# Substitutions in a minibinder against an Lrp/AsnC family regulator

The target is an Lrp/AsnC family transcriptional regulator from Paracoccus.

Target sequence: MLDDTDRRILRHLLADPQADNATLAGRAGVTVATLWRRLDRLRERGVLTGIEARIDWRALGYEVQVSLRFTLDKTEPRAFDAFTTAARVVPEVIEIQTFLGSVDIRLSVVARDMAHWQQIWRDRILALPHVTDIEPLMLVATIKDTAELAL

Starting binder sequence: SQLEGFFNTFIEYLRENRGDLAKGRLALKVFRSMARALGEDDPAFFRELLRMLEEGAPPEELKAYFQRYMRERRRRRRQ

This is the structural model for those sequences.
Amino acid sequence: MLDDTDRRILRHLLADPQADNATLAGRAGVTVATLWRRLDRLRERGVLTGIEARIDWRALGYEVQVSLRFTLDKTEPRAFDAFTTAARVVPEVIEIQTFLGSVDIRLSVVARDMAHWQQIWRDRILALPHVTDIEPLMLVATIKDTAELAL
Amino acid sequence: SQLEGFFNTFIEYLRENRGDLAKGRLALKVFRSMARALGEDDPAFFRELLRMLEEGAPPEELKAYFQRYMRERRRRRRQ
Repeated sequence: MLDDTDRRILRHLLADPQADNATLAGRAGVTVATLWRRLDRLRERGVLTGIEARIDWRALGYEVQVSLRFTLDKTEPRAFDAFTTAARVVPEVIEIQTFLGSVDIRLSVVARDMAHWQQIWRDRILALPHVTDIEPLMLVATIKDTAELAL
Repeated sequence: SQLEGFFNTFIEYLRENRGDLAKGRLALKVFRSMARALGEDDPAFFRELLRMLEEGAPPEELKAYFQRYMRERRRRRRQ
């Protein structure tokens, strides 16, 4: 269970992920030694999963993004494993999620343009195993992608 | 046109996967999604294309239908 100290550390980390340890420790009201120990424990417990850069793929020339929603053949017991193993190696697939419901898996795919998207679709996506249905949705905009949950 | 290019890719996929209706349906969904992205979705056209596919029409018949559709569409857009 997280205590108040853990929550203060996480709040200040979320507010400024690039703060050095001395700054973060000061803001959270702990020693640097306590900060290190608490962060190590949070990582080991899987509460702090990492820190990552957010890149605007459009600025790097990826003008097309597609959300693909898949339904798999559930009579095949290895369908999810086979599909996800194959999907993981597709470089243009930047996110894979699984679901309970009528949609089983969603992929996020980026491409330079519509021609590149069609090549990915033909050569990589249509080759994925055990697919019974696909719903491709062209991404128009991401309105919010940050969490403002209370800690 | 870009729509013709995407249709040609769809047709080549059908030729490579003759007799696999499930793959044909998936490829048609993809082709239609590309048409939508271009502002060129036409539900009646895609409904007829799906019907022909499900009845086993060979890719050559689908291509002939598409070519007629495109000629008629160009004629309407000039008016």

All structures and binding changes described here are computed predictions, not laboratory measurements.

## Helix 1 beside target Gln118 and Arg122

The first mutant carries T9W, which is predicted to diminish binding. In the starting design, the binder's Thr9 hydrogen-bonds to target Gln118 and rests against both Gln118 and Arg122. With tryptophan there, the binder cannot be placed reliably on the target, so the new contacts are unknown. A large indole ring may not fit the space that threonine occupies.

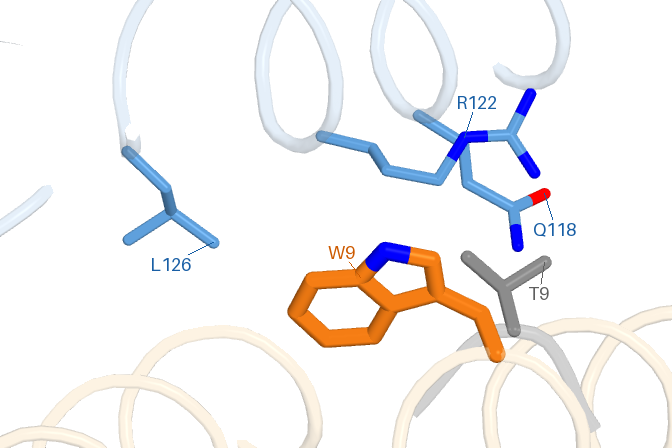
T9W is shown with target Gln118, Arg122 and Leu126, with the old side chain in gray, the new one in orange and the target's residues in blue. Each close-up shows one of several predicted models, with close polar atoms joined by dashes; the description keeps to bonds found in a majority of the models.

The sequence containing T9M is also predicted to bind more loosely than the starting design, and it too yields no trustworthy complex. Methionine is flexible where tryptophan is rigid, but both are larger than threonine and lack its hydroxyl. Together they suggest that this position suits a small, polar side chain.

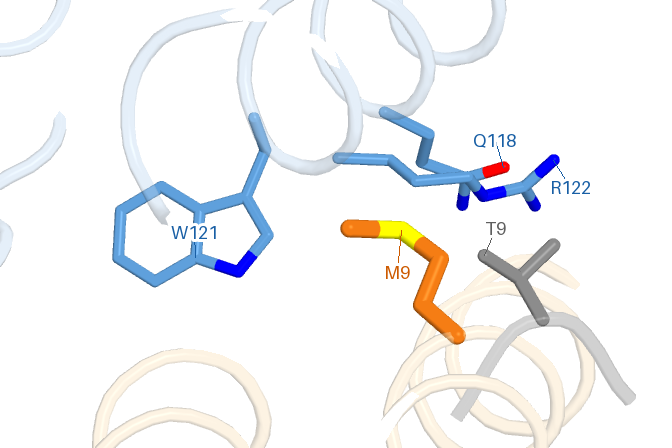
T9M is shown with target Gln118, Trp121 and Arg122.

## Helix 2 near target Met138 and Glu135

The A37Y mutant is expected to keep about the same affinity. The binder's Ala37 touches target Met138, and tyrosine retains that contact while also reaching Met114. Extra contact does not always bring a predicted benefit, and the substitution is not carried forward.

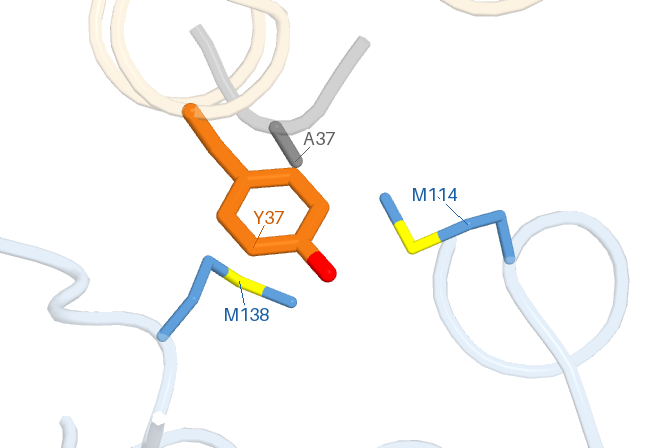
A37Y is shown with target Met114 and Met138.

Next, R36I is examined, and modelled binding is essentially unaffected. The binder's Arg36 only grazes target Glu135, and isoleucine makes no lasting contact. Elsewhere, the salt bridge from binder Glu16 to target Arg122 disappears at no evident cost. Arg36 stays.

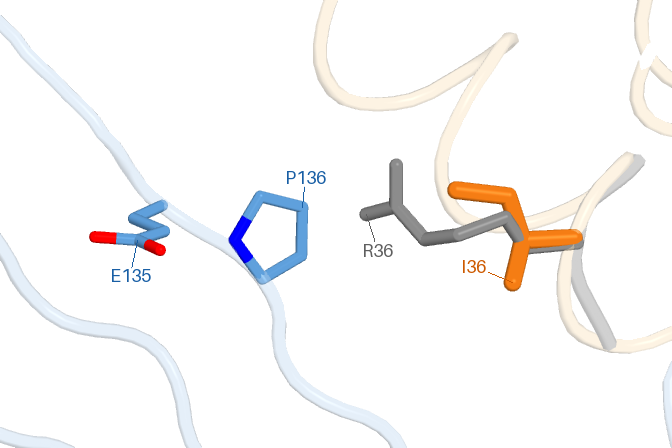
R36I is shown with target Glu135 and Pro136.

## Along helix 1

The sequence containing F10K binds more loosely in the prediction. The binder's Phe10 has no persistent contact with the target, and the mutant has no dependable docked structure, so contacts do not explain the loss. One possibility is that phenylalanine supports the binder's own fold in a way that a charged lysine cannot.

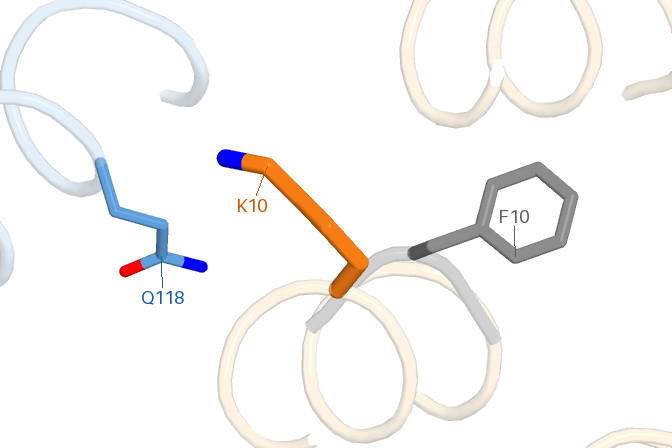
F10K is shown with target Gln118.

The R15Y mutant is expected to roughly match the affinity of the starting design. Neither arginine nor tyrosine engages the target consistently from this position, which is probably why exchanging a charge for an aromatic ring matters so little. The substitution is not kept.

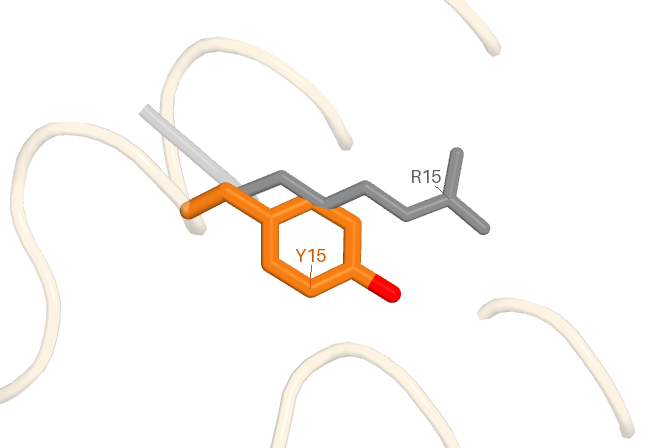
R15Y is shown with no target residue near enough to be drawn.

## Helix 2 across the target's strand and helix

With K29Y, predicted binding is diminished. The binder's Lys29 forms a salt bridge with Asp133 on a strand of the target. Tyrosine cannot supply the positive charge for that pairing, which is a plausible cause, although the mutant's placement is too uncertain to show what the ring does.

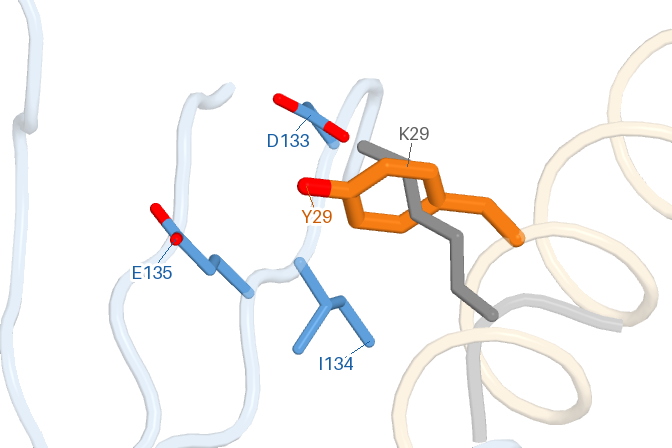
K29Y is shown with target Asp133, Ile134 and Glu135.

The sequence containing M34Y is computed to bind more loosely. The binder's Met34 lies against Trp117 on a target helix, whereas the tyrosine mutant settles into no convincing arrangement. A bulky, rigid ring may need more room than this site offers.

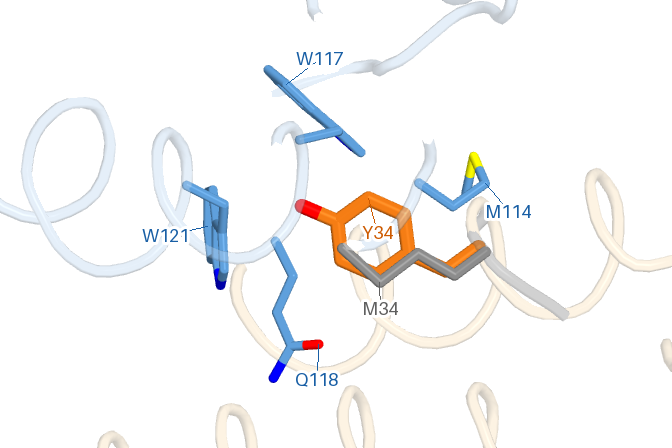
M34Y is shown with target Met114, Trp117, Gln118 and Trp121.

The L26F mutant is predicted to lose affinity. The binder's Leu26 nestles against target Val131 and Asp133, and with phenylalanine the modelled complex becomes unreliable. Both side chains are hydrophobic, so size or shape is the likelier problem. The starting sequence remains the best design so far.

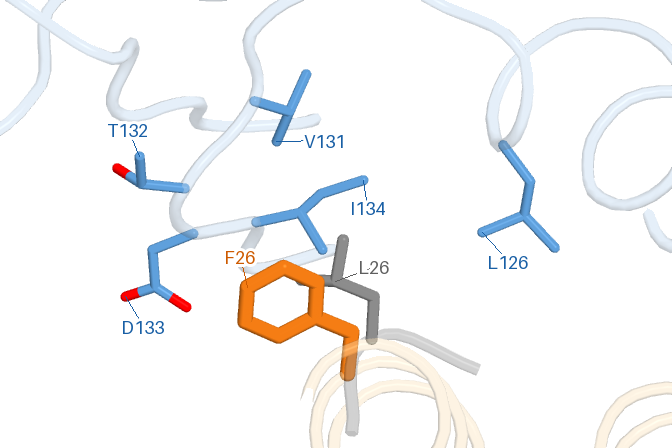
L26F is shown with target Leu126 and the stretch from Val131 to Ile134.

## Helix 1 beside target Arg122 and Leu126

Here E16D is examined, and predicted binding is about unchanged. The binder's Glu16 forms a salt bridge with target Arg122, while aspartate, one methylene shorter, has no stable contact. As in the R36I mutant, this bridge appears dispensable, perhaps because water competes well for the charged groups. Glu16 is retained.

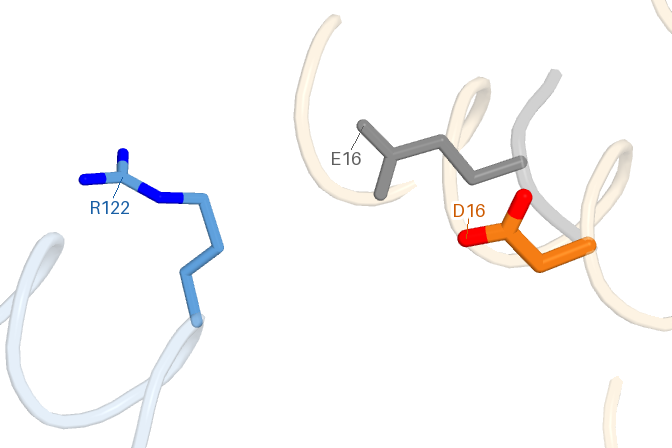
E16D is shown with target Arg122.

The sequence containing Y13F is predicted to bind more tightly. The binder's ring leans on target Leu126 with or without its hydroxyl, but contacts appear elsewhere: binder Lys23 hydrogen-bonds to the backbone of Leu126, and binder Met34 meets target Trp121. Removing a polar group beside a hydrophobic surface may let the binder sit more snugly. This mutant becomes the best design so far, and Y13F is carried forward.

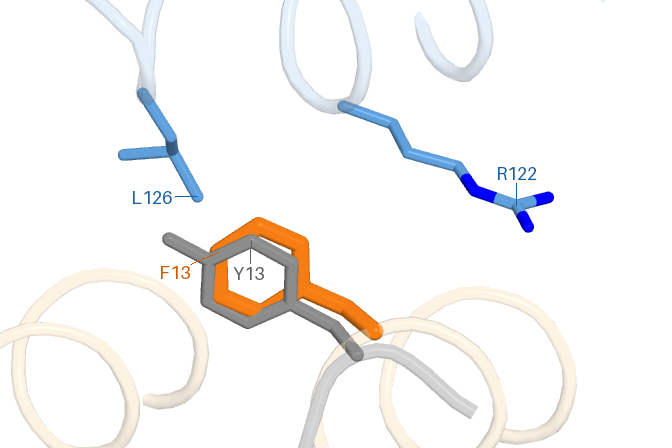
Y13F is shown with target Arg122 and Leu126.

Built on that design, the E12Q mutant is expected to lose affinity. In this background the binder's Glu12 forms a salt bridge with target Arg122, whereas glutamine has no sustained contact. The Lys23 and Met34 contacts that arrived with Y13F also vanish. Glutamine is nearly the same size as glutamate, which points to the negative charge as the useful feature. Glu12 stays.

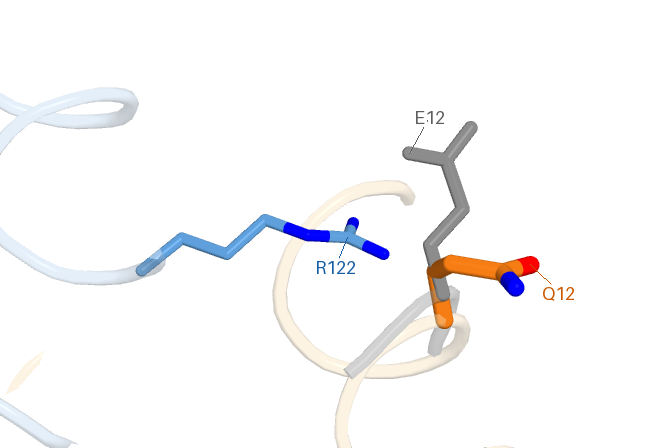
E12Q is shown with target Arg122.

## Helix 2 facing target Trp117, Trp121 and Val131

When V30I is added to the Y13F design, predicted binding is greatly enhanced. The binder's Val30 touches target Trp121 and Pro136. Isoleucine contacts Trp117, Trp121, Leu126 and Ile134, linking the target's helical surface to its strand, although binder Met34 loses touch with Trp121.

Isoleucine keeps valine's branching near the backbone and adds a single carbon. The large gain suggests that this carbon fills a hydrophobic hollow that valine leaves partly empty. The best design so far now carries both Y13F and V30I.

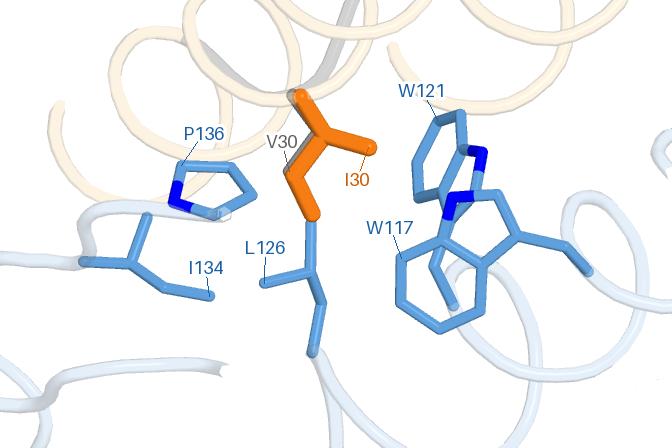
V30I is shown with target Trp117, Trp121, Leu126, Ile134 and Pro136.

The sequence that adds L26Y is modelled as binding more loosely. By now the binder's Leu26 contacts target Leu126, Val131, Asp133 and Ile134, and tyrosine keeps these and adds Thr132. The backbone of binder Gly5 also gains a hydrogen bond to target Gln118, while binder Lys29 gains a salt bridge with target Glu135 and a contact with Pro136.

Against that, binder Phe13 loses its contacts with target Trp121 and Arg122, and binder Lys23 no longer bonds to the backbone of target Leu126. The larger ring seems to shift the binder, trading useful contacts for less useful ones. L26Y is dropped.

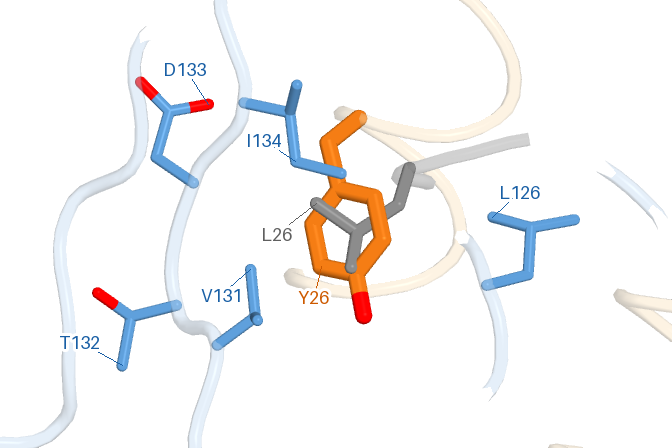
L26Y is shown with target Leu126, Val131, Thr132, Asp133 and Ile134.

The L26R mutant is predicted to lose a great deal of affinity relative to the best design so far. Arginine hydrogen-bonds to the backbone of target Val131 and still lies against Val131 and Ile134, but it gives up Leu126 and Asp133. Binder Phe13 also parts from target Arg122, binder Lys23 from the backbone of target Leu126, and binder Lys29 from target Ile134.

A new hydrogen bond apparently cannot repay the lost packing and the cost of placing a charge among hydrophobic groups. Phenylalanine, tyrosine and arginine are all larger than leucine, so its compact shape is probably what suits this site. Leu26 stays.

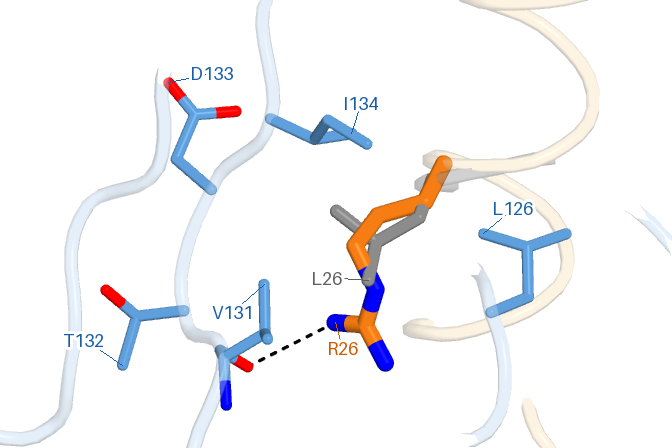
L26R is shown with target Leu126 and the stretch from Val131 to Ile134.

Here M34D is examined in the design carrying Y13F and V30I, and predicted binding is enhanced. The binder's Met34 rests against target Met114, Trp117 and Gln118. Aspartate keeps the Met114 contact and forms hydrogen bonds to Trp117 and Gln118, while binder Thr9 gives up its own bond to Gln118.

Tryptophan's ring NH and glutamine's amide can both donate hydrogen bonds to a carboxylate. A short acceptor thus seems to suit this site, whereas the tyrosine tried earlier holds its polar group at the far end of a bulky ring. M34D is kept.

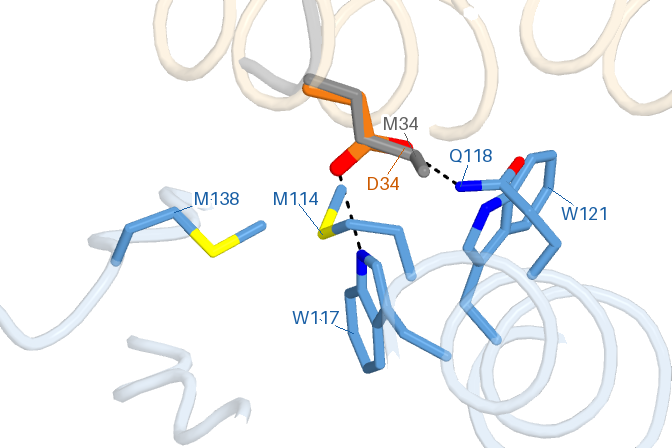
M34D is shown with target Met114, Trp117, Gln118, Trp121 and Met138.

## The interface as a whole

The best design overall combines Y13F, V30I and M34D. It is predicted to bind far better than the starting design, and its interface is modelled with confidence.

Final binder sequence: SQLEGFFNTFIEFLRENRGDLAKGRLALKIFRSDARALGEDDPAFFRELLRMLEEGAPPEELKAYFQRYMRERRRRRRQ

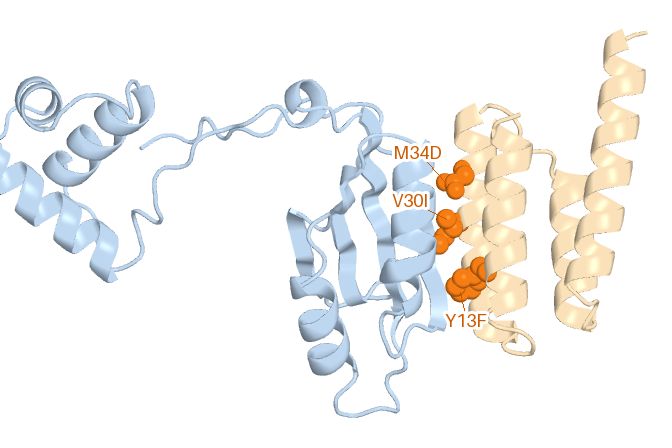
The whole final complex is shown with the target in pale blue, the binder in pale orange and the side chains changed by Y13F, V30I and M34D as orange spheres.

The predictions favor closely fitted hydrophobic side chains over the target's Trp117, Trp121, Leu126, Ile134 and Pro136. On the binder, that means isoleucine at position 30, leucine at 26 and phenylalanine at 13. The binder's Phe6, Ala27 and Ser33 add further packing, though no mutant tests them.

Around this core, the predictions favor a short hydrogen-bond acceptor at binder position 34 for target Trp117 and Gln118, a positive charge at 29 for target Asp133, and a small residue such as threonine at 9. They also favor glutamate at 12, although its salt bridge is not among the final contacts. The bond from binder Lys23 to the backbone of target Leu126 accompanies the better designs but is not tested directly.

The substitutions tried at binder positions 15, 16, 36 and 37 make little predicted difference. What the predictions advise against is added bulk at 9, 26 or 34, especially arginine at 26, along with removing the charge at 12 or 29 and replacing Phe10 with lysine.